# Reading the interface of a minibinder against a Nocardia winged helix protein

The starting design is a helical minibinder of 84 residues, lying across helices and loops of a winged helix DNA-binding protein from Nocardia. Every structure and outcome here is predicted, and none comes from measurement.

Target sequence: MIDEQRQPTTAELVDVLQRAVALVRNHFAVNTTRLGVTPVQAKALGHLAEPLTLKELSARLGADLSNTATSVDRLESQGLVQKQIHPADRRARLVTLTPAGEALRVQLEEQVFGSVPALAVLDAEQQRELYALLELVVSH

Starting design: QNYKFTAAEKKLYEEYAIEYFSLAGKKIFPIGGAGNPNGMAELAEEFKKKNGLSDEDFEKFLQFVAQMSDDNALVNRVIEKAEQ

The two are predicted to dock like this:
């Protein structure tokens, strides 16, 4: 067992990270497809555990407002979300889940977000450590 | 798994994706608003039965959809056609 504790190169770190992300993305895409939704729909529903404006949802999705509005219109036509007037700002619209949208969000949490086999090889302490390190990276 | 799909397979699986998401819309999100709570459980089995697909064939299809999902323009075209 040679070099198990040696310092990885930056290239090795990037390669392993990219491969880990690919496993998570594959799990996400496969399991959202099993539920009959696209990854974009699943991601949007996952953020709507509480009502959000289009602007807030756009920021969470990392998408521009126009693309977010189109995605929300599609979800609304599918009966998964609805728009309502924001109680504090009548010019804003809140996107809220319908009962069907909430049921699907719960299934997504159970089958997609909460159960990623690639991460299950890590125990709770290791997951906590990994999370902290990734937070440093993404908040920089 | 990192499948390489031939041009013919890409065309076939894109057509399957259109059919799959069309079926999903009908089973889960019927026109007229009311959701079908059992539609999700039946989707994969009905799609496989309709197209004569084994479980292995369906897993390969799911890998195609996973790879397709990185291409937003393709996803949008598939979903637009599925909604027709």
């Amino acid at each position: 067992m040679i070099d198990e504790q040696r310092q990885p190169t930056t290239a090795e770190l990037v390669d392993v990270l990219q491969r880990a992300v690919a496993l998570v993305r594959n799990h996400f895409a496969v399991n959202t497809t099993r539920l009959g939704v696209t990854p974009v729909q699943a991601k949007a529903l996952g953020h709507l555990a509480e009502p959000l404006t289009l602007k807030e949802l756009s920021a969470r999705l990392g998408a521009d407002l126009s693309n977010t509005a189109t995605s929300v219109d599609r979800l609304e036509s599918q009966g998964l979300v609805q728009k309502q007037i924001h109680p504090a700002d009548r010019r804003a619209r809140l996107v809220t889940l319908t009962p069907a949208g909430e049921a699907l969000r719960v299934q997504l949490e159970e089958q997609v977000f909460g159960s990623v086999p690639a991460l299950a090889v890590l125990d709770a302490e290791q997951q906590r450590e990994l999370y902290a390190l990734l937070e440093l990276v993404v908040s920089h | 798994q990192n499948y390489k799909f031939t041009a013919a397979e890409k065309k076939l699986y894109e057509e399957y994706a259109i059919e799959y998401f069309s079926l999903a819309g009908k089973k889960i999100f019927p026109i007229g608003g009311a959701g079908n709570p059992n539609g999700m459980a039946e989707l994969a089995e009905e799609f496989k039965k309709k197209n004569g697909l084994s479980d292995e064939d369906f897993e390969k299809f799911l890998q195609f959809v996973a790879q397709m999902s990185d291409d937003n323009a393709l996803v949008n075209r598939v979903i637009e056609k599925a909604e027709q």

On binder helix 1, Y20 hydrogen-bonds to the backbone of target T33, F21 and A24 cover the target loop around G36, and F29 meets target V37, Q78, L80 and L104. Helix 3 sets L62 and V65 against target T33, while its E59, Q63 and D70 make polar contacts with target R34, N26 and R25, respectively. Helix 2 contributes M40, and helix 4 contributes I79. Each variant is built on the best design so far, the incumbent, and compared with it.

## L62F

L62F ranks far lower than the starting design. The leucine fits against target V30, T33 and R34, whereas the phenylalanine variant cannot be placed reliably. The ring is probably too bulky for this spot.

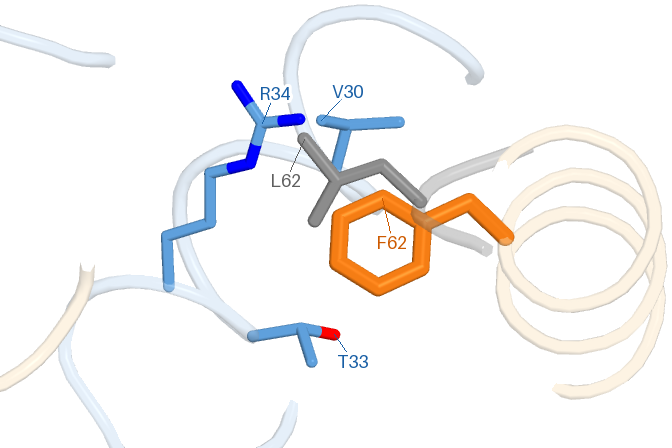
L62F beside target V30, T33 and R34, with the old side chain gray, the new one orange and target residues blue. Dashes in these pictures mark polar contacts in a single prediction; a bond that most other predictions lack is treated as absent in the text.

## L62V+S69A

With L62V+S69A, predicted affinity is about the same, and the starting design stays. Valine keeps target V30 and T33 but falls short of R34, while alanine still touches target P39. Binder A66 picks up target A29, and binder Q63 loses its hydrogen bond. Smaller side chains seem tolerated here, at least together.

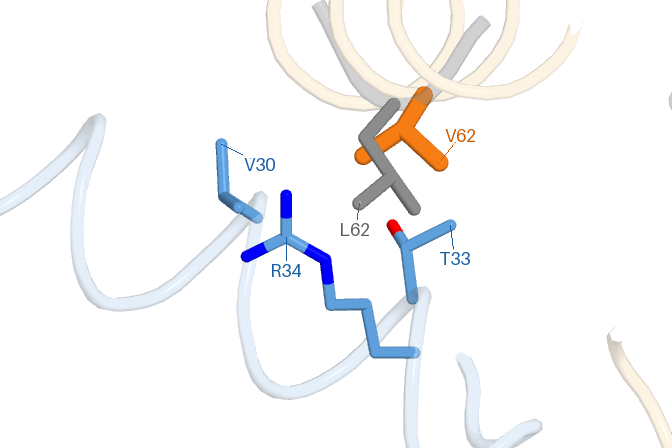
L62V with target V30, T33 and R34.

## F21L+E59Q+E83D

F21L+E59Q+E83D underperforms badly in silico, with no dependable binding mode. It removes the ring lying over target G36 and V37 and the charge paired with target R34. Binder E83 only grazes the target, so the other mutations are likelier causes, though none is isolated.

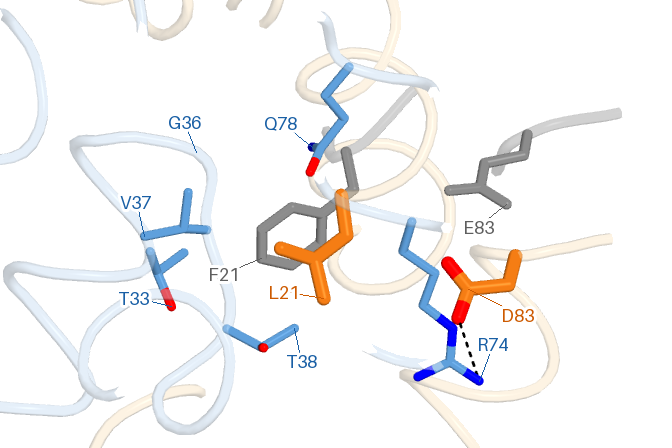
F21L and E83D with target T33, G36, V37, T38, R74 and Q78.

## G32F+S69L

Predicted binding is much stronger for G32F+S69L, which becomes the incumbent. Where glycine has no steady contact, F32 reaches from helix 1 to target A100, A103 and L104. On helix 3, L69 keeps target P39 and adds A29. Binder Y20 loses its hydrogen bond to target T33. Both mutations plausibly bury more nonpolar surface, and their shares cannot be separated.

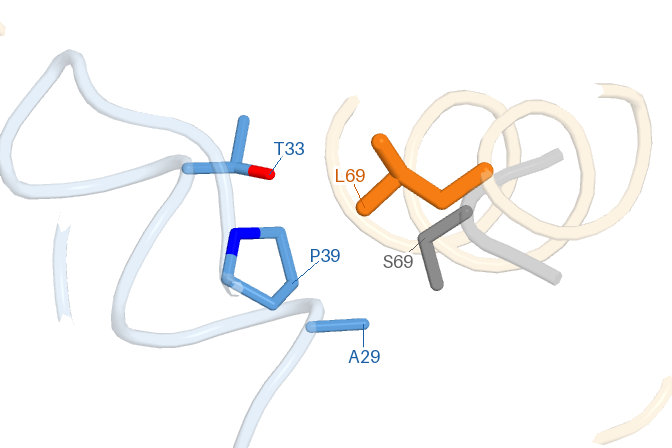
S69L with target A29, T33 and P39.

## A44I

A44I outperforms the incumbent in silico and is carried forward. The alanine on helix 2 makes no lasting contact, but isoleucine reaches target R34, probably benefiting from the arginine's aliphatic stem. Binder Y20 also recovers its hydrogen bond to target T33, and binder I28 meets target L80.

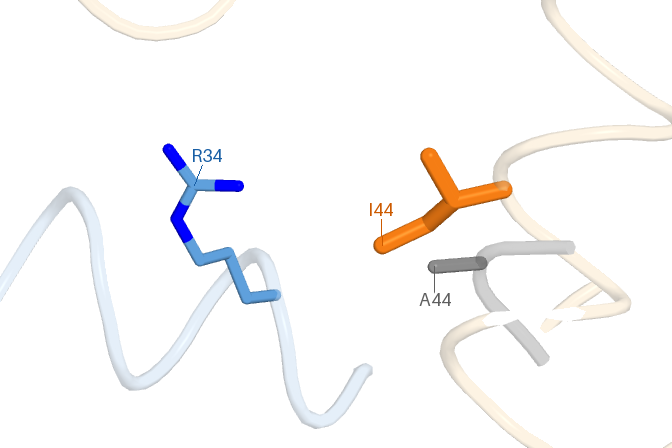
A44I next to target R34.

## I28D+E59D+L62F

I28D+E59D+L62F ranks far lower and yields no trustworthy pose. It puts a charge where isoleucine touches target L80, shortens the acid paired with target R34, and enlarges L62. Since L62F is severely damaging alone in the starting design, it may be explanation enough.

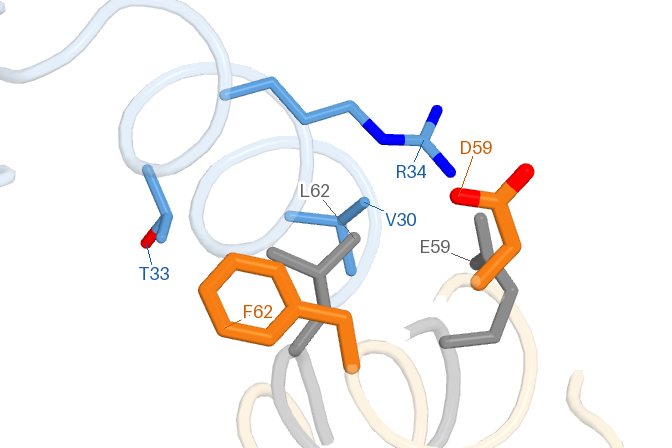
L62F and E59D near target V30, T33 and R34.

## A24G+Q63M+I79L

Predicted affinity is lower with A24G+Q63M+I79L. Glycine gives up alanine's contact with target G36, and methionine loses glutamine's hydrogen bond to target N26. L79 touches target T38 and R74 just as isoleucine does, so suspicion falls mainly on positions 24 and 63.

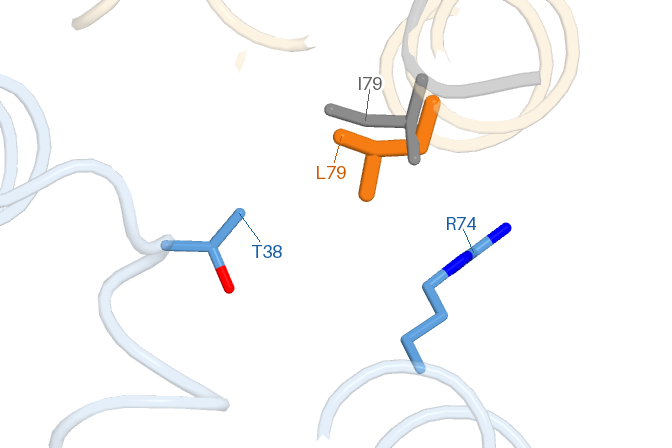
I79L with target T38 and R74.

## F32Y

F32Y ranks about level with the incumbent, and phenylalanine stays. Tyrosine keeps target A100 and L104 and hydrogen-bonds to the backbone of target L35, but lets go of A103 and Q107. The new bond may simply offset the lost packing.

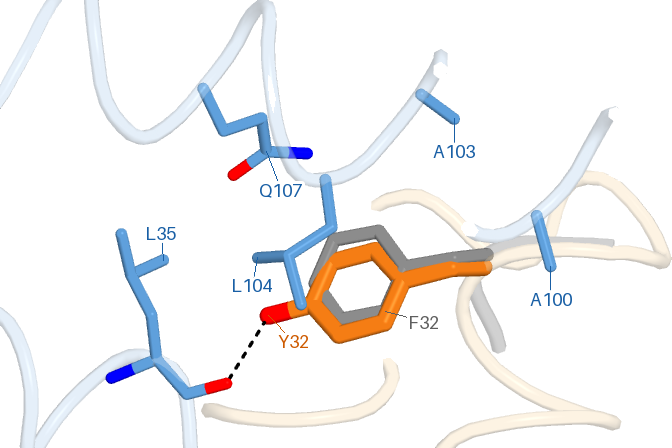
F32Y among target L35, A100, A103, L104 and Q107.

## A24Q+F32N+D70Q

For A24Q+F32N+D70Q, predicted binding is far weaker, and the binder's placement is uncertain. Glutamine may crowd target G36, asparagine is a poor match for the nonpolar patch around target L104, and D70Q removes the charge facing target R25. Any of these could contribute.

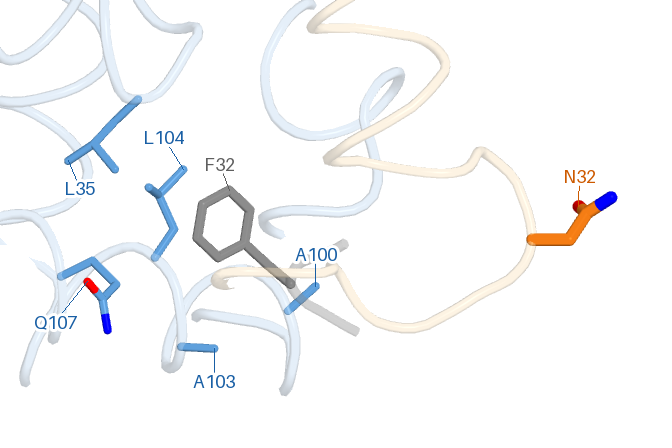
F32N, with the variant laid onto the earlier design's pose, near target L35, A100, A103, L104 and Q107.

## Y20G

Y20G alone drops the design far down the ranking, leaving no convincing pose. Tyrosine both rests on target T33 and bonds to its backbone, and glycine has no side chain for either job. Glycine may also loosen helix 1.

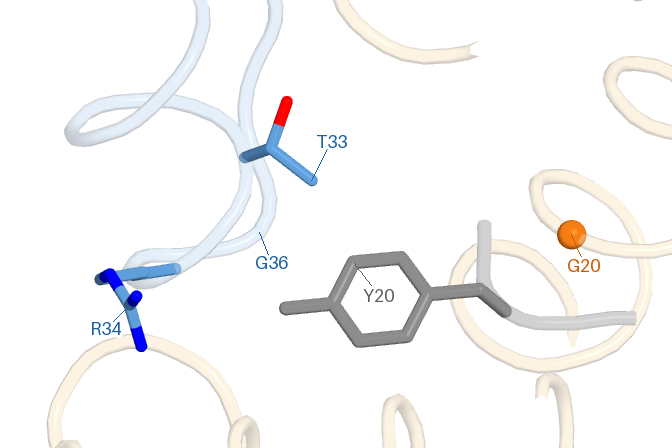
Y20G with target T33, R34 and G36.

## L69F+I79L+E80D

L69F+I79L+E80D ranks higher and becomes the incumbent. F69 retains target A29 and P39 and extends to T38, while L79 keeps isoleucine's partners. D80 forms a salt bridge with target R74, which glutamate only brushes, and binder N76 gains a hydrogen bond to the same arginine. The broader ring and the polar contacts are both plausible sources of the gain.

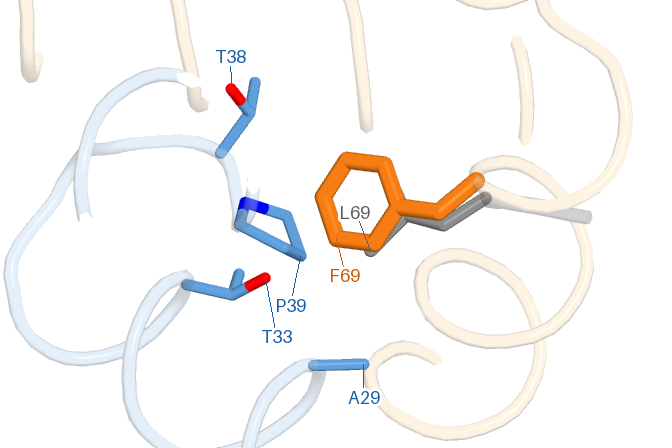
L69F with target A29, T33, T38 and P39.

## F32I

F32I leaves predicted affinity essentially unchanged and is not kept. Isoleucine covers target A100, A103 and L104, though not Q107. Nearby, binder F29 gains contacts as A24 and I28 lose some. The patch apparently needs hydrophobic bulk more than an aromatic ring.

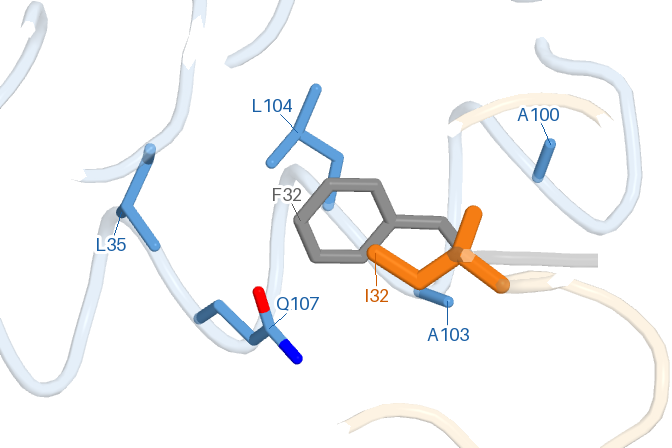
F32I among target L35, A100, A103, L104 and Q107.

## F32G+I44L+N76K

In silico, F32G+I44L+N76K underperforms by a wide margin. Glycine leaves the patch around target L104, leucine only skims target R34, and lysine loses the hydrogen bond to target R74. The binder shifts, with the backbone at its A24 and K27 now bonding to target Q78. Weakening several anchors together probably allows the slip.

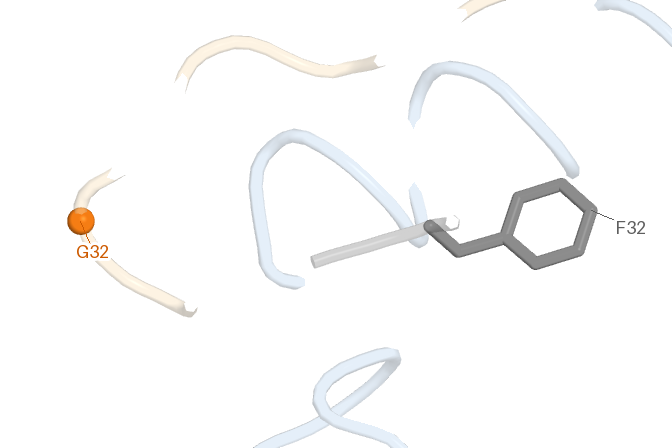
F32G, with the old binder laid onto the new pose and no target residue close enough to draw.

## M40I

Predicted binding is weaker with M40I. In the incumbent, this helix 2 methionine lies against target L35, whereas isoleucine scarcely reaches R34 or L35. A shorter, branched side chain presumably lacks the necessary reach and flexibility.

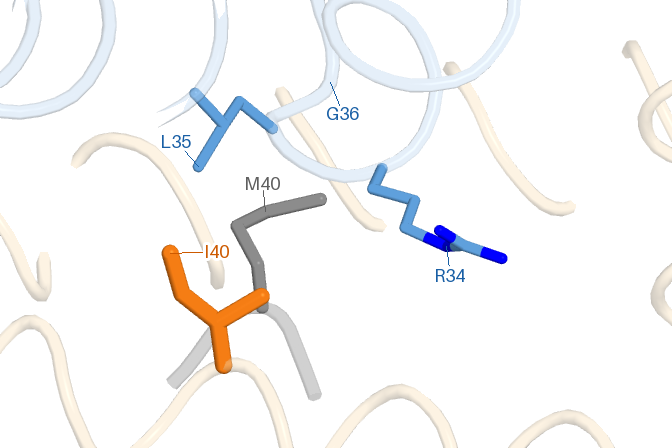
M40I near target R34, L35 and G36.

## Q63L

Q63L ranks lower, so glutamine stays. Its amide hydrogen-bonds to target N26, and leucine finds no steady partner. This agrees with the variant containing Q63M and suggests the bond is useful, although L62V+S69A loses it without a net cost.

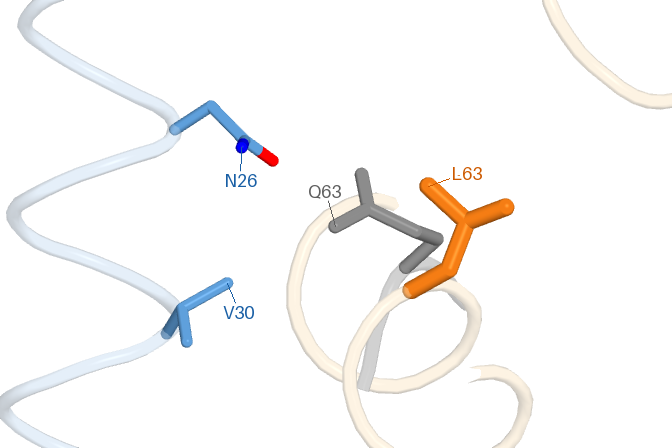
Q63L with target N26 and V30.

## I28G

I28G ranks about the same, and the incumbent stands. Isoleucine touches target G36, Q78, L80 and L104, and glycine keeps none of them. Binder F29 moves onto target G36 and V37, which may compensate, but the contacts do not fully explain the tolerance.

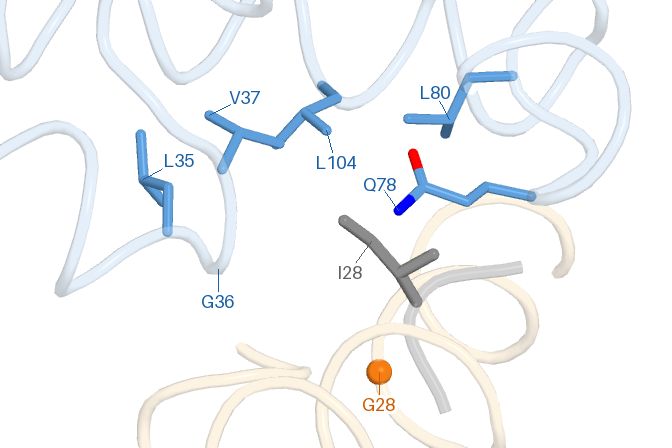
I28G with target L35, G36, V37, Q78, L80 and L104.

## G32F+A44I+S69F+I79L+E80D

The best design overall carries G32F+A44I+S69F+I79L+E80D. It ranks far higher than the start, and its interface is confidently predicted.

Final design: QNYKFTAAEKKLYEEYAIEYFSLAGKKIFPIFGAGNPNGMAELIEEFKKKNGLSDEDFEKFLQFVAQMFDDNALVNRVLDKAEQ

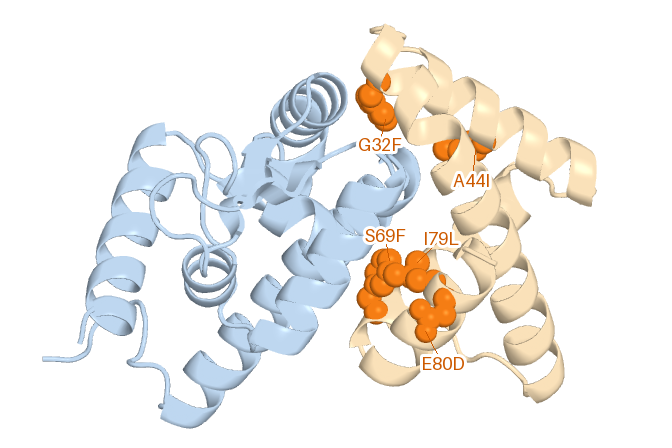
The whole final complex, with the target pale blue, the binder pale orange and side chains that differ from the start as orange spheres.

## What this target wants from a binder

The predictions favor close packing around target T33, R34 and the following loop. Binder Y20 supplies a ring and a hydrogen bond, and position 62 suits a modest aliphatic side chain. Helix 2 does best with methionine at 40 and isoleucine at 44. F21 and a small A24 cover the loop, though neither is tested alone.

On the flanks, the predictions favor hydrophobic bulk. Phenylalanine, tyrosine and isoleucine serve about equally at binder position 32, facing target A100 and L104. Leucine or phenylalanine at 69, facing target A29 and P39, features in improved combinations. Binder I28 appears dispensable despite its contacts.

The favored polar rim pairs binder E59 with target R34, Q63 with target N26, D70 with target R25, and N76, D80 and E83 with target R74. Of these, only Q63 is probed by itself. The predictions argue against phenylalanine at binder position 62, glycine at 20, isoleucine at 40 and leucine at 63. Less directly, they disfavor a small or polar residue at 32 that cannot cover its patch, and neutralizing the acids that face the target's arginines.